Researcher: The target is an MmcQ/YjbR family DNA-binding protein from Bacillota.

Target sequence: MLRHRHNRKWFAVVMEVPRCKLHLEGEGTVDVLNLKCEPLMIGPLRHEPGVLPAYHMNKEHWITILLDSPFPPETIRSLLDLSFDLTR

Starting binder: GPPPPETLIDHELKTQDGEPRWLVAEEWPNGIQEVFFVDARGRPQLLARLVPESARAADEAARAQ

Co-folded model of the target and the binder:
Amino acid sequence: MLRHRHNRKWFAVVMEVPRCKLHLEGEGTVDVLNLKCEPLMIGPLRHEPGVLPAYHMNKEHWITILLDSPFPPETIRSLLDLSFDLTR
Amino acid sequence: GPPPPETLIDHELKTQDGEPRWLVAEEWPNGIQEVFFVDARGRPQLLARLVPESARAADEAARAQ
Repeated sequence: MLRHRHNRKWFAVVMEVPRCKLHLEGEGTVDVLNLKCEPLMIGPLRHEPGVLPAYHMNKEHWITILLDSPFPPETIRSLLDLSFDLTR
Repeated sequence: GPPPPETLIDHELKTQDGEPRWLVAEEWPNGIQEVFFVDARGRPQLLARLVPESARAADEAARAQ
């Protein structure tokens, strides 16, 4: 997991999650990245392939991204940058 | 030389094709964090470079060289 040194706030969390806990079909686990997000961005982002409501985190301020999905890496970069800035 | 970075994440990813990848995150002493994928051959792909405000001026000066 990623946090800022000075205030110890998390801005990115990686975890292995059973598919059933995410209401996904199939057996086994998936790897996800949880990112902090502006509340206004969450609705539109949750319509994108590979984006889910936040797992284990506040759903009003976080999203969950399936790392083995079509979600673009360049968009993950942008979201990482935003999460980093939001938690500063 | 400069002190080495601290590894914050080293997480093996499950992929549909079965080829392993890793998500790696490192933090340098100046607070810059780099997040990258690593493929089965060990090749990194930089995903993000996160620069705190305290390191912004030094980072910009280094890139202008």

Modeller: All structures and binding outcomes here are computed predictions, unconfirmed by measurement.

Researcher: Could lysine in place of the binder's Glu27 cost it some grip?

Modeller: Yes, the predicted grip loosens. Glu27, on the second strand, forms a salt bridge with target Arg5. Lysine probably repels that arginine, though the variant cannot be placed reliably. The starting binder remains the working design.

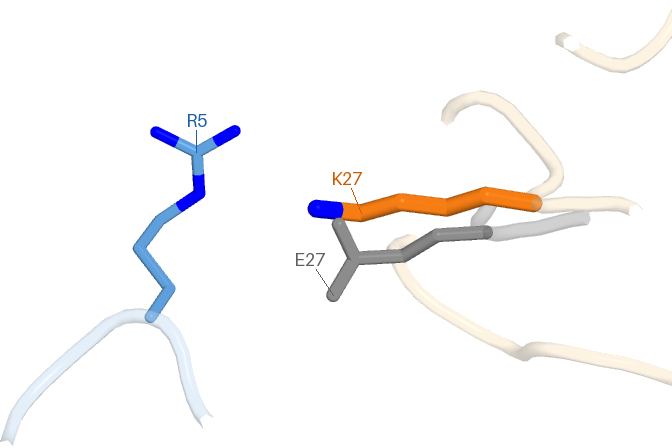
Lysine (orange) in place of Glu27 (gray), with target Arg5 (blue). Dashes in these pictures mark polar contacts in a single prediction; the text goes by what most predictions agree on, which may be fewer bonds.

Researcher: Does binding rise with arginine in place of His11?

Modeller: Yes, predicted binding rises sharply. On the first strand, histidine rests against target Val14 and hydrogen-bonds to target Asp31. Arginine keeps the packing and forms a salt bridge with the aspartate, so charge pairing likely explains the gain. Arg11 enters the working design.

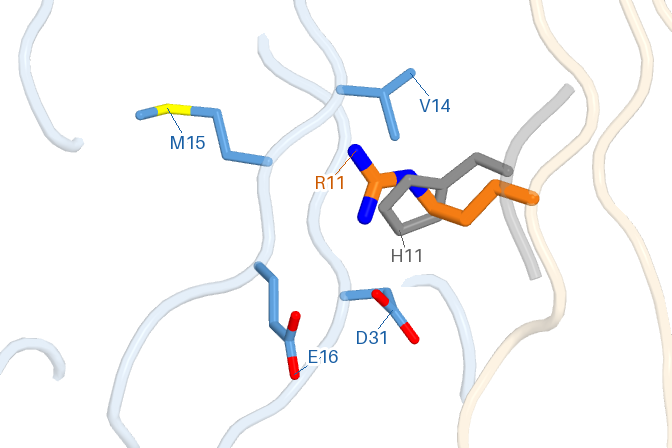
Arginine in place of His11, with target Val14, Met15, Glu16 and Asp31.

Researcher: Is binding preserved with tyrosine in place of Leu8?

Modeller: No, it is predicted to drop steeply. Leu8, on the first strand, lies against target Leu2. The larger ring may not fit, but there is no dependable bound structure to show why. Leucine stays.

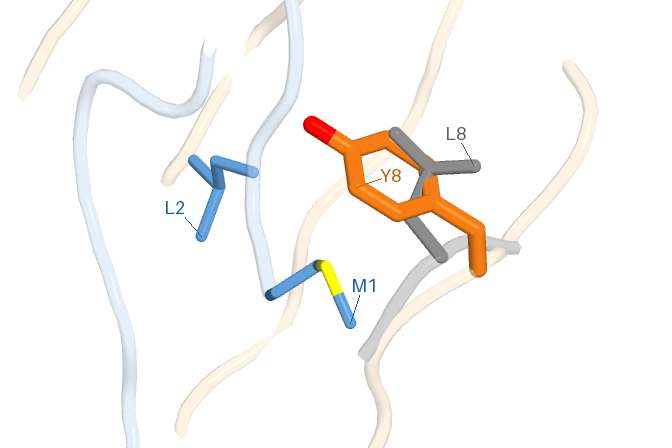
Tyrosine in place of Leu8, with target Met1 and Leu2.

Researcher: Could phenylalanine in place of Gln33 weaken the grip?

Modeller: No, the modelled grip tightens. This third-strand glutamine hydrogen-bonds to the target's Arg3 backbone and touches its Phe11. Phenylalanine gives up the bond but meets target Leu2, Phe11 and Phe84, a greasy patch that seems to prefer a nonpolar partner. Binder Leu50 and Pro52 also gain contact with target Leu80 and Phe84, respectively. Phe33 is carried forward.

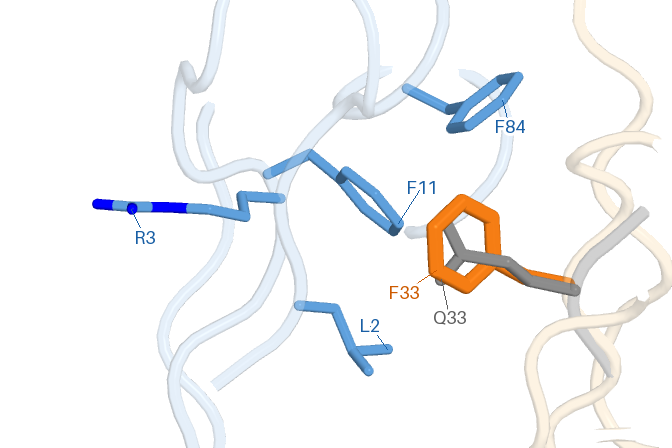
Phenylalanine in place of Gln33, with target Leu2, Arg3, Phe11 and Phe84.

Researcher: Does tyrosine in place of Trp28 raise binding?

Modeller: No, computed binding stays flat. Either residue at this second-strand position bonds to target Arg5 through its backbone, so the choice of ring probably matters little. Trp28 stays.

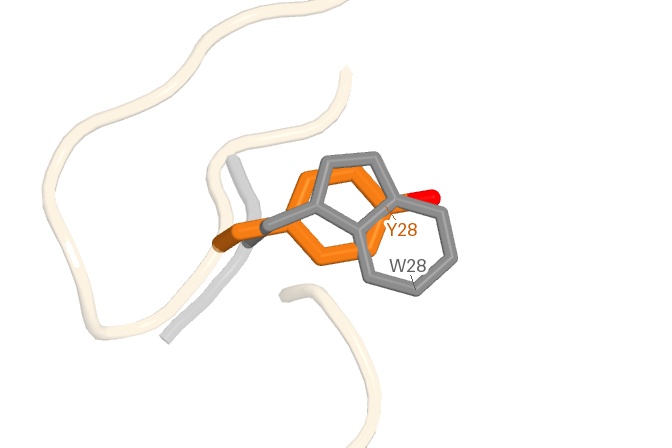
Tyrosine in place of Trp28, with no target residue near enough to draw.

Researcher: Does binding hold with leucine in place of Ile9?

Modeller: Yes, it is essentially preserved in the prediction. This first-strand position keeps target Val14 but loses target Leu2. Binder Phe33 also leaves that leucine, and binder Trp28 and Pro29 lose their backbone bonds to target Arg5. The contacts don't explain why this costs so little. Ile9 is retained.

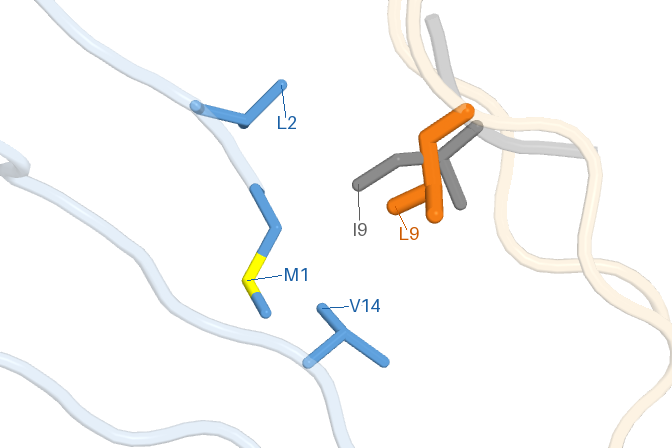
Leucine in place of Ile9, with target Met1, Leu2 and Val14.

Researcher: Could isoleucine in place of Phe33 cost some grip?

Modeller: No, the predicted grip stays much as before. Isoleucine keeps target Phe11 while losing target Leu2 and Phe84, and other contacts come and go, including a new salt bridge from binder Glu6 to target Arg5. A nonpolar side chain may suffice here without a ring. The working design keeps Phe33.

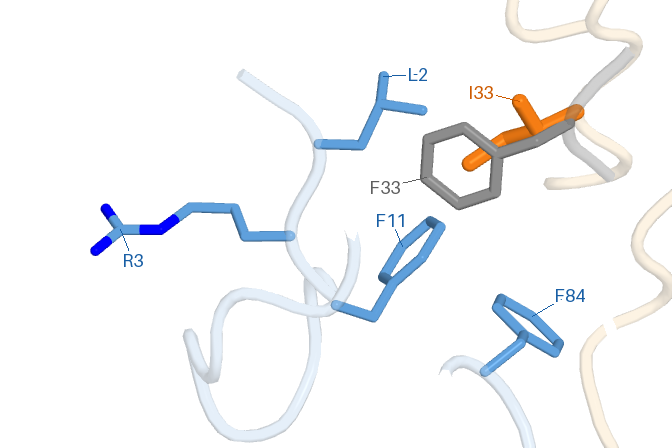
Isoleucine in place of Phe33, with target Leu2, Arg3, Phe11 and Phe84.

Researcher: Does binding rise with glutamate in place of Arg21?

Modeller: No, modelled binding falls sharply. This loop arginine hydrogen-bonds to the backbone of target Leu67, whereas glutamate finds no lasting partner. It cannot donate that bond and may be repelled by target Asp68. Arg21 stays.

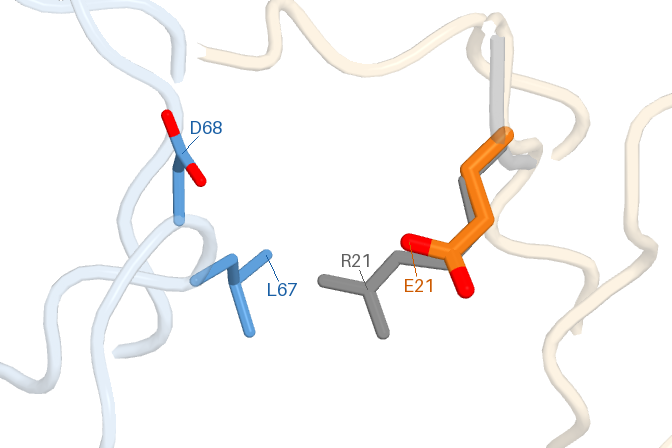
Glutamate in place of Arg21, with target Leu67 and Asp68.

Researcher: Is binding preserved with tyrosine in place of Pro29?

Modeller: Yes, predicted binding is about the same. The loop proline's backbone bonds to target Arg5, while tyrosine only grazes that residue, suggesting the bond is dispensable. Pro29 remains.

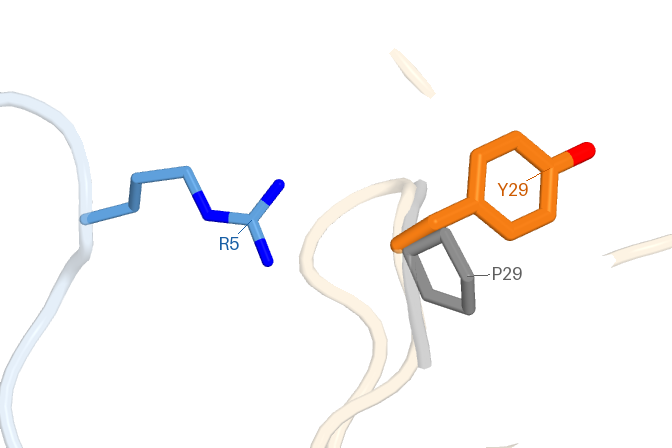
Tyrosine in place of Pro29, with target Arg5.

Researcher: Could phenylalanine in place of Leu13 loosen the grip?

Modeller: Yes, the computed grip loosens. This loop leucine sits against target Asp31 and Leu67. The ring also reaches target Asp68, and some packing is gained elsewhere. However, neighbouring binder Lys14 loses its hold on the target: the Glu16 salt bridge, the Thr29 packing and the backbone bond to Asp31. Extra bulk probably shifts the loop, and Leu13 stays.

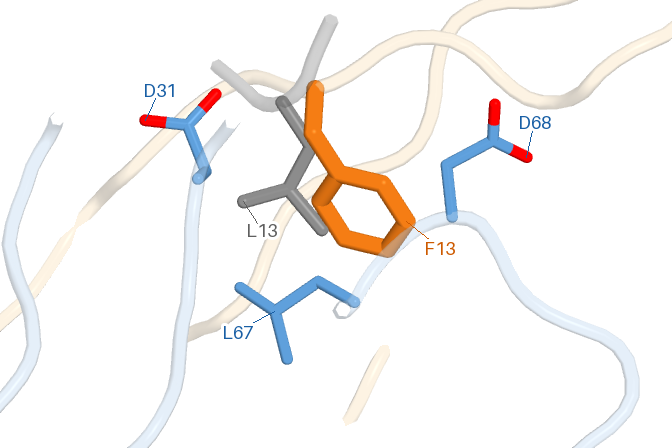
Phenylalanine in place of Leu13, with target Asp31, Leu67 and Asp68.

Researcher: Does isoleucine in place of Leu50 increase binding?

Modeller: No, predicted binding falls a long way. From the fourth strand, leucine nestles among target Phe11, Leu80, Asp81 and Phe84. Isoleucine keeps only Leu80 and Phe84 of those, although binder Glu27 gains packing against target Arg5. Branching next to the backbone may suit this site poorly. Leu50 is kept.

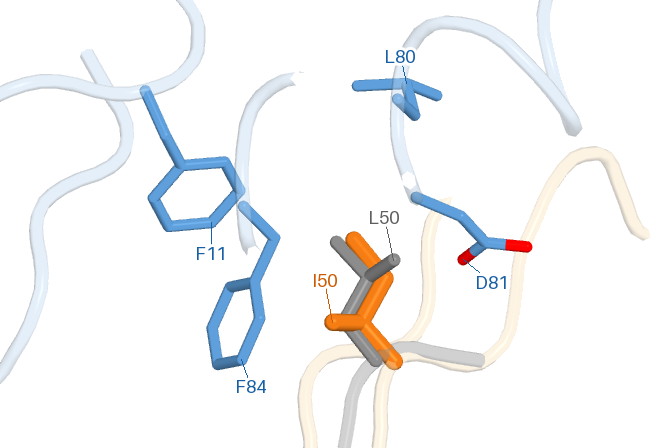
Isoleucine in place of Leu50, with target Phe11, Leu80, Asp81 and Phe84.

Researcher: Is binding maintained with valine in place of Thr15?

Modeller: Yes, it is expected to be essentially unchanged. Both loop residues merely brush target Asp68, so threonine's hydroxyl seems to add little. Binder Ala48 loses contact with target Arg77 at no evident cost. Thr15 stays.

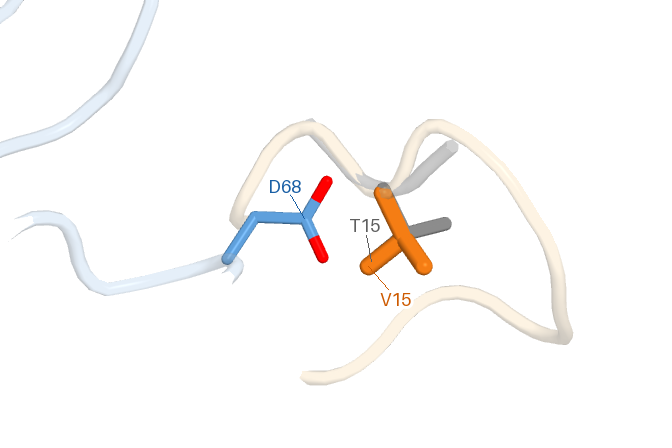
Valine in place of Thr15, with target Asp68.

Researcher: Could phenylalanine in place of the binder's Arg11 cost some grip?

Modeller: Yes, the predicted grip loosens greatly. The ring lies across target Val14, Met15, Glu16 and Asp31 but cannot form arginine's salt bridge. Binder Lys14 picks up a bridge to that aspartate, while binder Gln16 loses its backbone bond to target Asp68. Broader packing apparently cannot replace a well-placed positive charge. Arg11 remains.

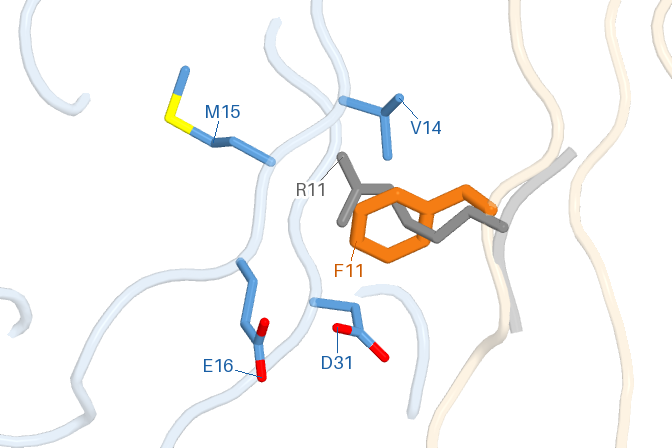
Phenylalanine in place of Arg11, with target Val14, Met15, Glu16 and Asp31.

Researcher: Does binding rise with tyrosine in place of Leu13?

Modeller: No, modelled binding falls. Like phenylalanine, tyrosine adds target Asp68 to leucine's contacts, and binder Lys14 loses the same interactions. Even a new salt bridge from binder Arg11 to target Glu16 does not compensate. A ring again seems too bulky for this loop, so Leu13 stays.

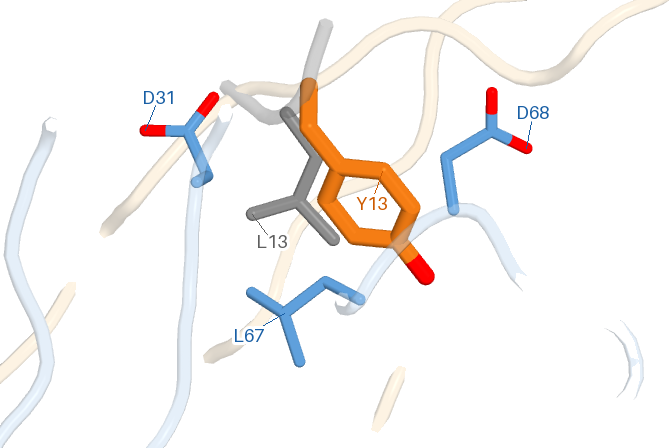
Tyrosine in place of Leu13, with target Asp31, Leu67 and Asp68.

Researcher: Is binding preserved with methionine in place of Leu50?

Modeller: Yes, computed binding is essentially preserved. Methionine loses target Asp81 but keeps target Phe11, Leu80 and Phe84. Set beside isoleucine, this suggests that reaching the target's Phe11 matters more than touching its Asp81. The working design keeps Leu50.

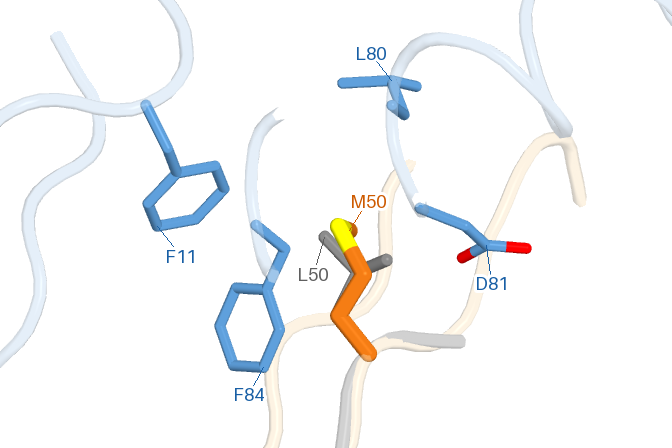
Methionine in place of Leu50, with target Phe11, Leu80, Asp81 and Phe84.

Researcher: Could glutamate in place of Arg11 weaken the grip?

Modeller: Yes, the predicted grip weakens. Arginine's packing and salt bridge give way to a negative charge near target Glu16 and Asp31, which probably repel it. The contacts don't explain why this costs less than phenylalanine. Arg11 stays.

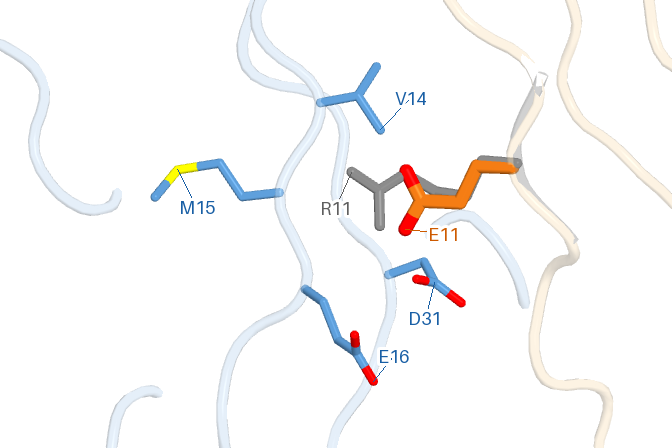
Glutamate in place of Arg11, with target Val14, Met15, Glu16 and Asp31.

Researcher: Does binding rise with isoleucine in place of Val35?

Modeller: Yes, predicted binding rises. On the third strand, valine touches target Leu80. Isoleucine, one carbon larger, also reaches target Leu2, although binder Phe33 loses touch with that residue. It probably fills the space between the two leucines better, and it joins the working design.

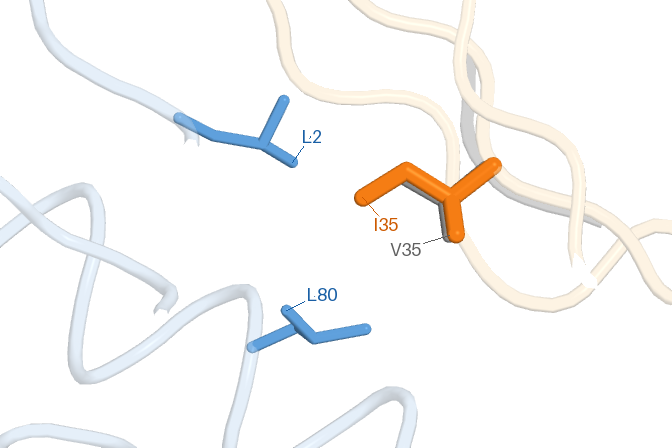
Isoleucine in place of Val35, with target Leu2 and Leu80.

Researcher: Which design comes out best?

Modeller: The one with arginine in place of His11, phenylalanine in place of Gln33 and isoleucine in place of Val35. It is predicted to bind far better than the start, with a confidently modelled interface.

Final binder: GPPPPETLIDRELKTQDGEPRWLVAEEWPNGIFEIFFVDARGRPQLLARLVPESARAADEAARAQ

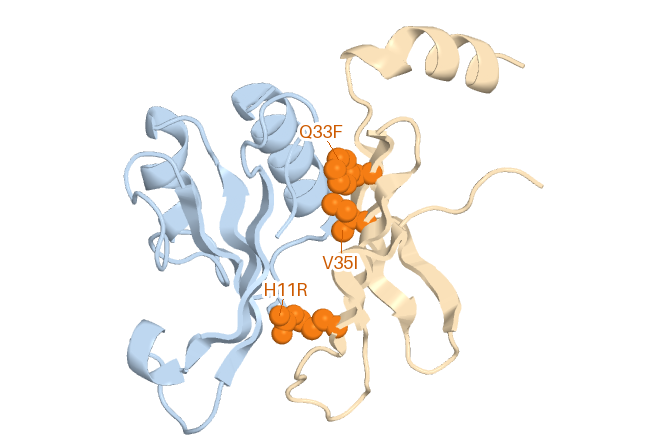
The final complex, with the target pale blue, the binder pale orange and the changed side chains as orange spheres.

Researcher: What does this target want from a binder?

Modeller: The predictions favor well-fitted nonpolar side chains against the target's Leu2, Phe11, Leu80 and Phe84. On the binder, that means leucine at 8, phenylalanine or isoleucine at 33, isoleucine at 35, and leucine or methionine at 50. They also favor matched polar partners: binder Arg11 for target Asp31, binder Glu27 for target Arg5, and binder Arg21 for the target's Leu67 backbone. Leucine at binder position 13 appears to let neighbouring Lys14 keep its contacts.

They disfavor reversing the binder's charges at 11, 21 or 27, or placing phenylalanine at 11, tyrosine at 8, either of those rings at 13, or isoleucine at 50.